# Reading a nanobody's interface with an ankyrin repeat protein

The target, an ankyrin repeat domain-containing protein from Sodalis: MTIQILLNHNDIDINRGDQLGFTPLMRAAQGNHHAAIAELLTHPAIAINLRNISGMSALSLAVERGHTEAVQQLLSVAGVTIQQRDNAGRTPLTLAQHGRHPRIAALLERYAADAAVPR

The starting binder, a 124-residue nanobody: DVQLVESGGGLVHPGGSLRLSCAASGRTIRRYGMGWFRQAPGKDREFVAAIRIFLGTTYYADSVQGRFTISRDNDKNSVYLQMNSLKPEDTAVYYCAAAERYIKRMTEEQFDYWGRGTQVTVSS

Predicted complex (target, then binder):
């Protein structure tokens, strides 16, 4: 698998996007490749909030495809952004609602509420 | 940055119990991986337990499985380690640690922030 080859070469830019701006993390998230997501997310240089040419992040792609497991992995990382809009103005939450992914919508709502808890 | 302060260590007889606390400040722990490591004199620091706070998923070293329980209290911005059936080999300084990245391998390298430690001594 192309992602495994990239991970085996430590000097490869783990965040390099293809012609459409898809990074390895975006491809793994869109394909629900749990092991690849885990390996990429442990890498110290991983940039989890990059956006492809459509304005979609790895999280947006996993949400659009209804990949609950990939979403859970991405939401387990402290830096992940859930409020970015894609080029159509949609957030991950609106993508989940329009795609009729109620479990993912609930995860995103819980994540947002945790961010709002007073300290 | 997250600052971590451990407490609850002490001296206990074999078979006894202790509960360690790790209070975090600076940022909420809700989105972190949190863990406990320990170091006995003259030994390498070793993994004890971890929790992915958002999902609640827990992980334990084989040597403590079934005896220790890691838990979270988001209201107090804290994690706990309940240690039951303590043995002399559990004697160590216990460290709380926090990870911004996804924790998979349960190694020191995966954790970004560390407390100063609390001593646990199990002796007759």

The target site spans helical stretches around A38–T42, Q72–S76 and L107–A115, with loop residues including P44, V77, A78 and R119. All structures and binding effects here come from computation, not measurement. Numbering runs sequentially along each chain and follows no antibody scheme. Every change is in the binder, and each design is built on and compared with the best design so far.

## 1. R31H and R105S

Q: In CDR1, R31 contacts the target's A78, Y111 and A115. In CDR3, R105 forms a salt bridge with target E39. Is the R31H, R105S design predicted to hold the target more tightly?

A: Seemingly not; its predicted grip stays similar, and neither change is kept. H31 retains A78 and hydrogen-bonds to Y111, S105 has no lasting contact, and binder R101 settles against target T42. Gains may offset the lost bridge, but the two changes cannot be separated.

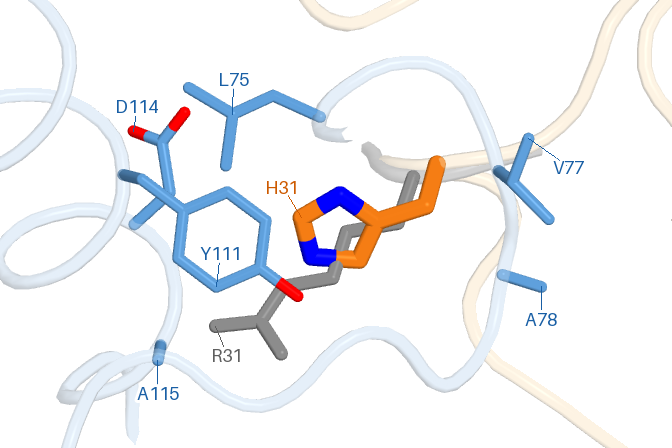
R31H near target A78, Y111 and A115, with the old side chain gray, the new one orange and target residues blue. Here and below, any dashes link polar atoms that lie close in one sampled model; the text goes by what most predictions agree on, which may be fewer bonds.

## 2. L55R

Q: L55, in CDR2, rests against target Q72. Does L55R improve complementarity?

A: No, predicted binding is far worse. No reliable pose emerges, so new contacts are unknown. A long, charged side chain may fit poorly against this helix.

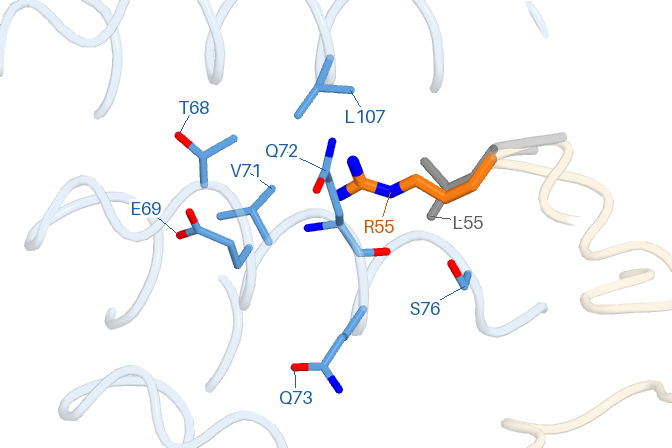
L55R laid onto the earlier pose, near target Q72, S76 and L107.

## 3. R52Y and R101F

Q: R52, in CDR2, grazes target S76. R101, in CDR3, hydrogen-bonds to the backbone of target T42 and contacts P44. Judging by predicted binding, is the R52Y, R101F design worth synthesizing?

A: No, it is predicted to bind far worse. Its position on the target is uncertain. Phenylalanine cannot supply arginine's side-chain hydrogen bond, though either change could be responsible.

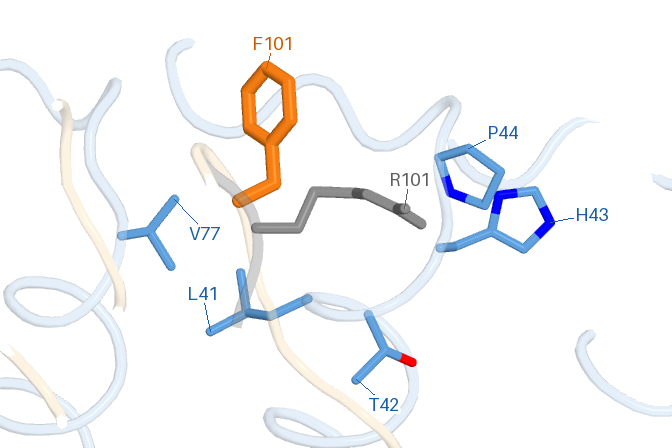
R101F laid onto the earlier pose, near target T42, H43 and P44.

## 4. T28N and R31G

Q: In CDR1, T28 brushes target R119, while R31 lies against A78, Y111 and A115. Do T28N and R31G tighten the modelled hold?

A: Seemingly yes; predicted binding improves, and this becomes the best design so far. G31 forms backbone-to-backbone hydrogen bonds with target V77 and A78, while N28 lightly touches D114 and A115. Binder R30 leaves V117 for Y111 and A115, bonding to the Y111 backbone. Small, flexible glycine may let the loop sit closer, but neither change is tested alone.

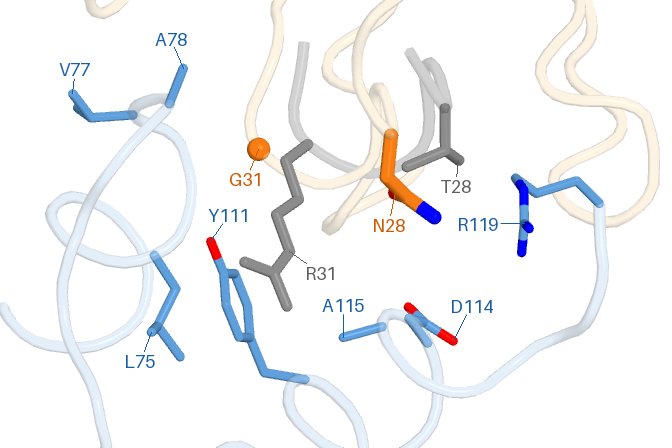
R31G and T28N, with target V77, A78, D114, A115 and R119.

## 5. R101M

Q: R101 lies against target T42 and P44 and hydrogen-bonds to the T42 backbone. Does R101M improve the fit?

A: No, modelled binding worsens sharply, and no dependable pose is found. Methionine is long and flexible but lacks arginine's charge and hydrogen-bond donors. Like phenylalanine, it probably leaves the T42 backbone without a partner.

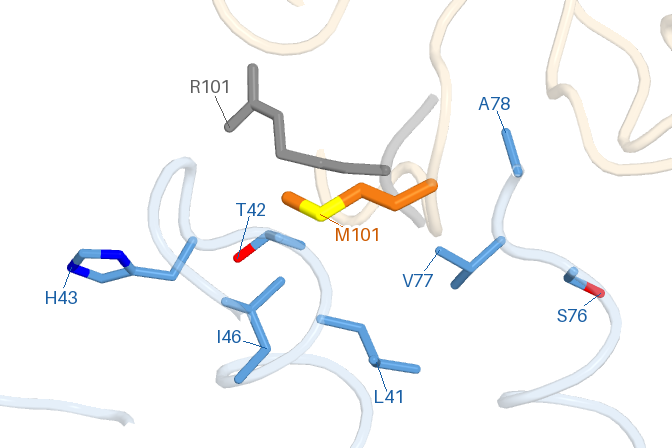
R101M laid onto the earlier pose, near target L41, T42 and H43.

## 6. Y32D

Q: Y32, in CDR1, contacts target A78. Is Y32D worth making?

A: No, binding is expected to be far worse. The binder cannot be placed with confidence. Aspartate removes the aromatic ring and brings a charge beside a nonpolar alanine, and both may be costly.

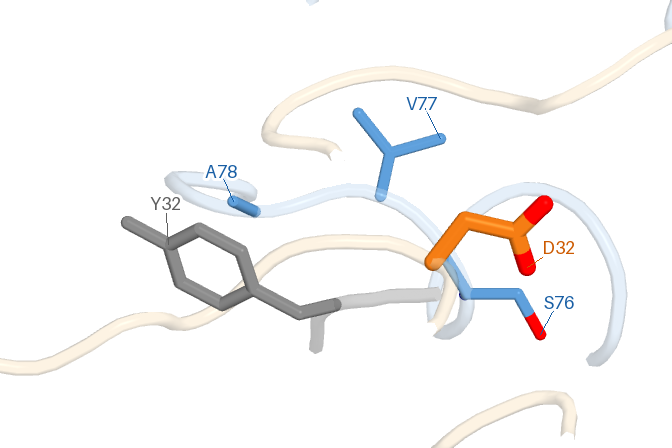
Y32D laid onto the earlier pose, near target S76, V77 and A78.

## 7. Y32P

Q: Y32 again starts against target A78. Is the Y32P design expected to grip more firmly?

A: Seemingly not; the predicted grip loosens. P32 still contacts A78, and binder Y102 gains V77. However, hydrogen bonds from binder R30, G31 and E100 to the backbones of target Y111, V77 and A78, respectively, disappear. Tyrosine may support the surrounding loops in a way that neither rigid proline nor aspartate can.

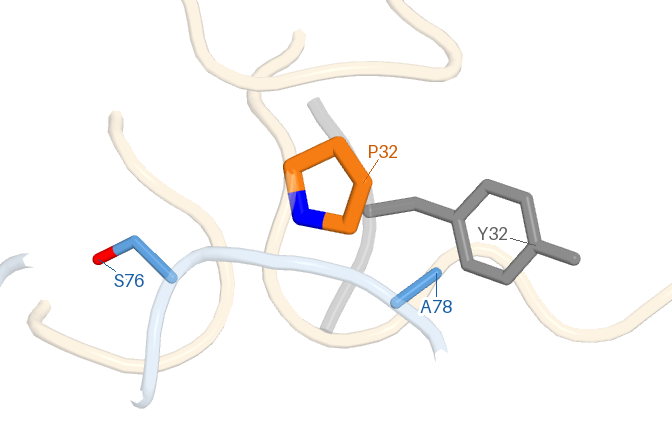
Y32P beside target S76 and A78.

## 8. K104L

Q: K104, in CDR3, contacts target E39 and T42 and forms a salt bridge with E39. Does K104L improve complementarity?

A: Yes, predicted binding improves, making this the best design so far. L104 lies against A38, E39 and T42. Leucine probably covers the nonpolar parts of this helix better. An exposed salt bridge often contributes little because water competes for both charges, and binder R105 still pairs with E39.

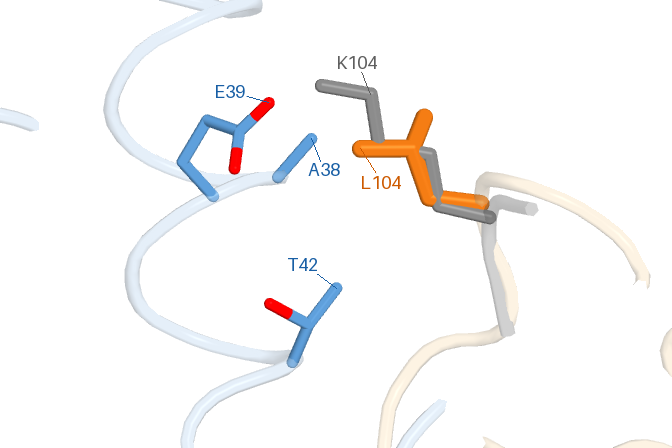
K104L beside target A38, E39 and T42.

## 9. E100K

Q: E100, in CDR3, touches target A78 and shares a backbone-to-backbone hydrogen bond with it. Is E100K worth synthesizing?

A: Probably not; predicted binding is about the same, and E100 stays. K100 makes the same contacts. A bond between backbones needs no particular side-chain charge, which likely explains why the reversal is tolerated.

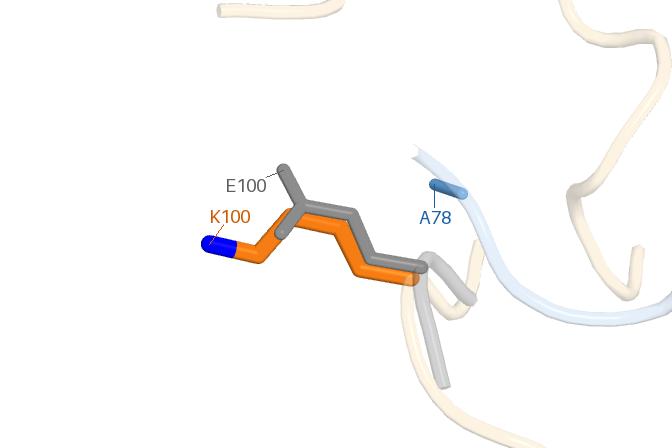
E100K beside target A78.

## 10. R30I

Q: R30, in CDR1, contacts target Y111 and D114 and hydrogen-bonds to the Y111 backbone. Is the R30I design predicted to hold on more tightly?

A: Seemingly yes; its computed grip strengthens, and it becomes the best design so far. I30 gives up the hydrogen bond but nestles against Y111, D114 and A115. Target R119 gains contact with binder N28 and hydrogen bonds with framework residues N74 and N77. Compact, nonpolar isoleucine probably suits the tyrosine and alanine, and may let its neighbours approach the target's tail.

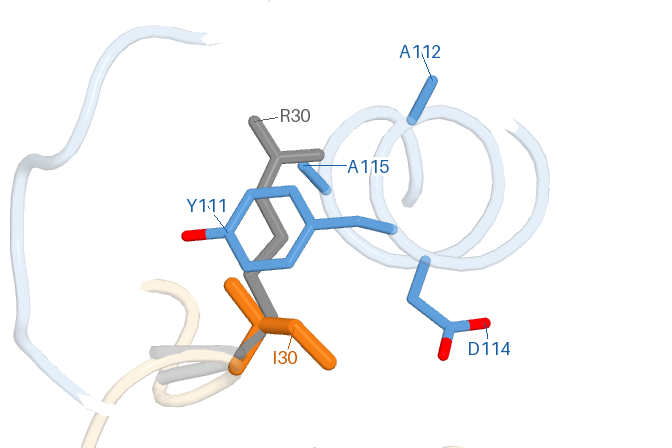
R30I beside target Y111, D114 and A115.

## 11. Y102A

Q: Y102, in CDR3, contacts target A38, L41, Q73 and S76, and its backbone hydrogen-bonds to that of L41. Does Y102A improve the fit?

A: No, predicted binding falls steeply. A102 keeps only its interactions with L41, and a backbone bond gained between binder G31 and target A78 does not compensate. The ring probably fills a space between two helices that alanine leaves empty.

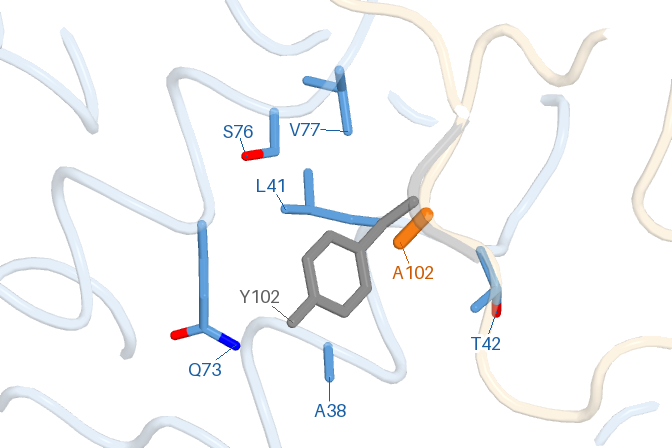
Y102A among target A38, L41, Q73 and S76.

## 12. Y102K

Q: Y102 spans the surface from target A38 and L41 to Q73 and S76. Is Y102K worth making?

A: No, it is expected to bind far worse. The model yields no trustworthy pose. Lysine has length but lacks a broad ring, and it may partly bury an unpaired charge.

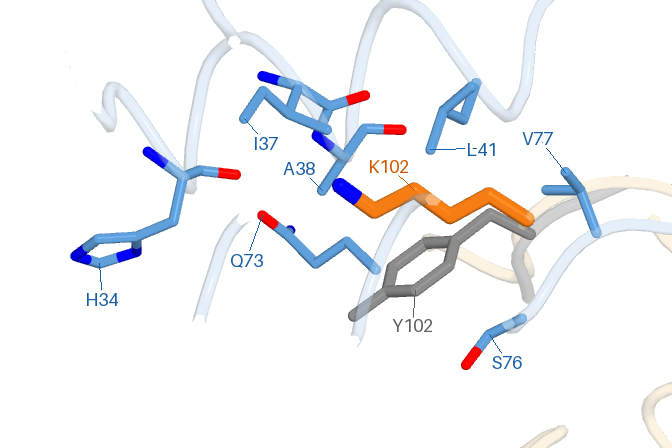
Y102K laid onto the earlier pose, near target A38, L41, Q73 and S76.

## 13. F54I

Q: F54, in CDR2, sits against target L75, L107, R110 and Y111, with a backbone hydrogen bond to R110. Does F54I tighten the computed hold?

A: Seemingly not; the predicted grip is far weaker. I54 keeps L75, Y111 and the hydrogen bond and adds S76, while binder G31 gains a backbone bond with A78. But the close fit against L107 and R110 is lost. This patch appears to need the reach and flat face of a ring as well as nonpolar character.

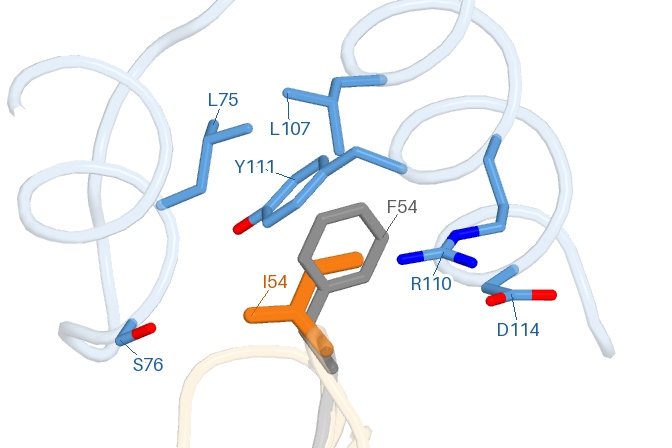
F54I among target L75, L107, R110 and Y111.

## 14. R27D

Q: R27, in CDR1, makes only glancing contact with target R119. Does R27D improve complementarity?

A: No, computed binding is far worse, and no convincing pose remains. So faint a contact does not explain the loss. An effect on loop shape or overall charge is possible.

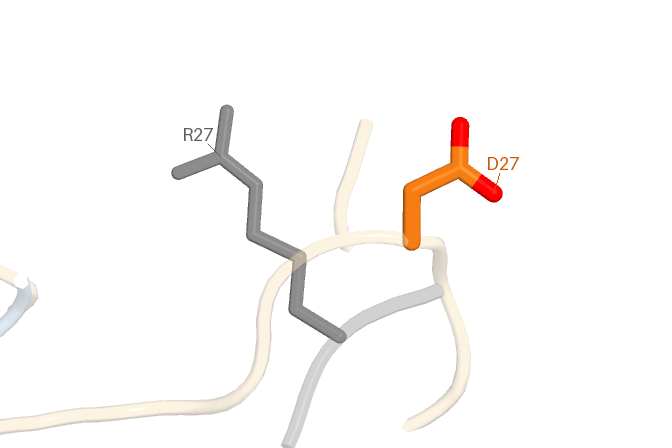
R27D laid onto the earlier pose, with no target residue close enough to draw.

## 15. L55F and R105S

Q: L55 contacts target Q72, and R105 pairs with target E39. Is the L55F, R105S design worth synthesizing?

A: No, binding is predicted to be far worse. F55 reaches Q72, L75 and L107, but binder F54 loses L107 and its hydrogen bond to R110. S105 makes no stable contact. The new ring may crowd its neighbour, although the missing salt bridge could share the blame.

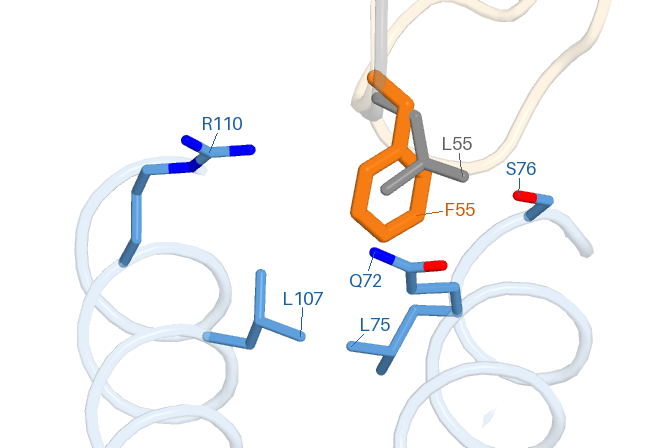
L55F near target Q72, L75, L107 and R110.

## 16. Y102S

Q: Y102 rests among target A38, L41, Q73 and S76. Is Y102S expected to give a firmer grip?

A: Seemingly not; the modelled grip loosens greatly. S102 keeps the L41 backbone bond and touches L41 and T42, and binder G31 gains a backbone bond with A78. Binder R101 loses its hydrogen bond to T42, as do N74 and N77 to R119. Alanine, lysine and serine all fare badly here, suggesting that the aromatic ring is what matters.

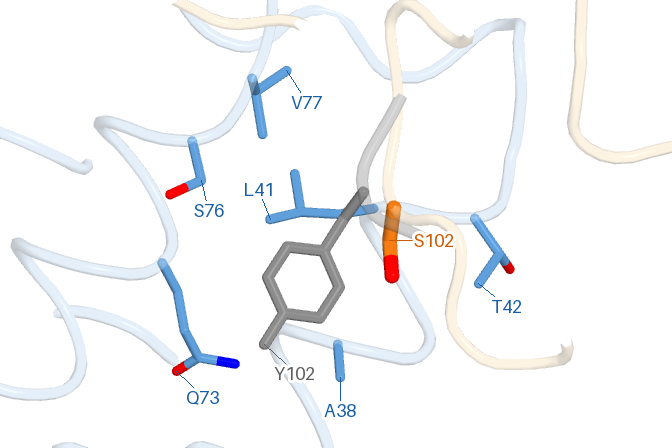
Y102S among target A38, L41, T42, Q73 and S76.

## 17. R105E

Q: R105 forms a salt bridge with target E39. Does R105E improve complementarity?

A: No, predicted binding worsens greatly. The binder adopts a different pose, with E105 pairing with target R103. Repulsion from E39 probably disfavors the original arrangement, and the new bridge does not make up for it.

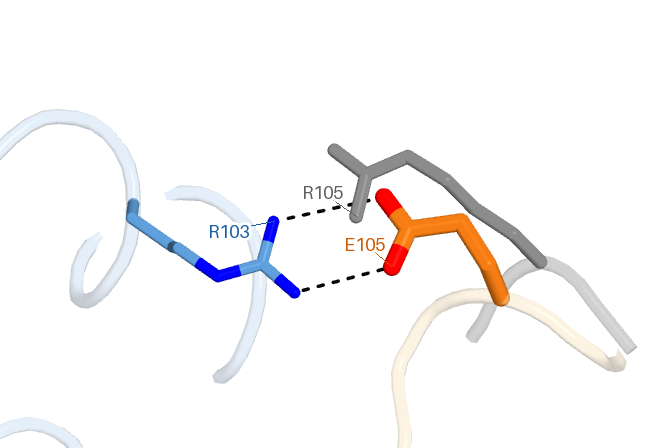
R105E near target R103, with the old binder laid onto the new pose.

## 18. R105V

Q: R105 again starts paired with target E39. Is R105V worth making?

A: No, it is predicted to bind worse. V105 finds no lasting partner. Removing the charge costs less than reversing it, consistent with a helpful attraction to E39. Design 1 loses this bridge with little net effect, but it also carries R31H and still has K104 to pair with E39.

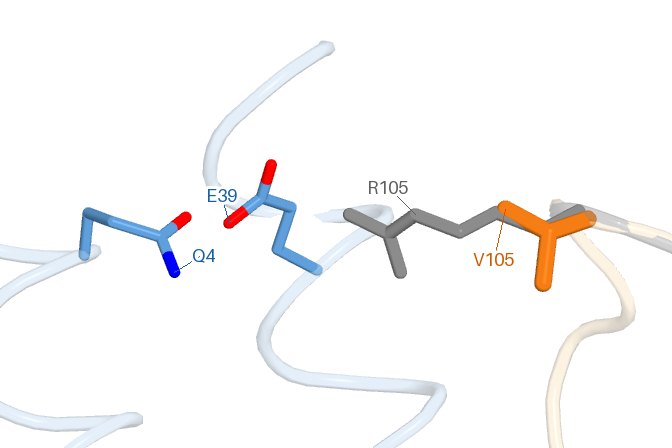
R105V with target Q4 and E39.

## What this target wants

The best design overall is design 10, which carries T28N, R30I, R31G and K104L and is predicted to bind far better than the start.

Its sequence: DVQLVESGGGLVHPGGSLRLSCAASGRNIIGYGMGWFRQAPGKDREFVAAIRIFLGTTYYADSVQGRFTISRDNDKNSVYLQMNSLKPEDTAVYYCAAAERYILRMTEEQFDYWGRGTQVTVSS

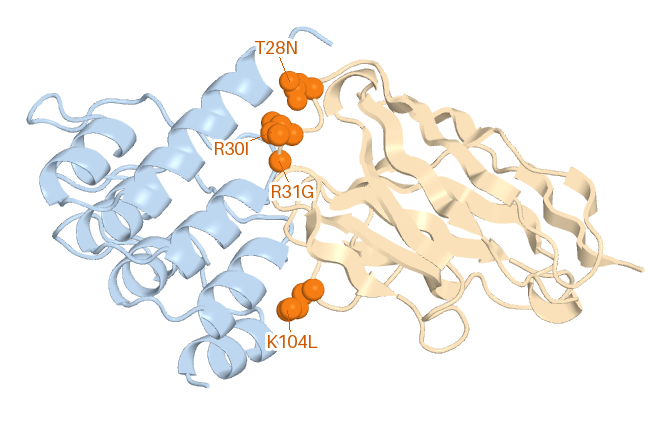
The final complex, with the target pale blue, the binder pale orange and side chains that differ from the start as orange spheres.

The predictions favor two aromatic anchors on the binder: F54 against target L75, L107, R110 and Y111, and Y102 among target A38, L41, Q73 and S76. They also favor keeping Y32 beside target A78 and L55 against target Q72.

Branched nonpolar side chains are preferred to the original charged ones at binder positions 30 and 104, facing target Y111 and A115, and A38 and T42, respectively. Arginine is favored at 101, where it bonds to the target's T42 backbone, and at 105, where it pairs with target E39.

Binder N28 and G31 are favored as a pair. In the final model, N28 bonds to the backbones of target D114 and V117, and G31 to that of V77. Position 100 bonds through its backbone and accepts either glutamate or lysine.

The predictions argue against replacing the aromatic anchors with non-aromatic residues, placing acids at binder positions 27, 32 or 105, putting proline at 32, or introducing arginine, and possibly other bulky residues, at 55.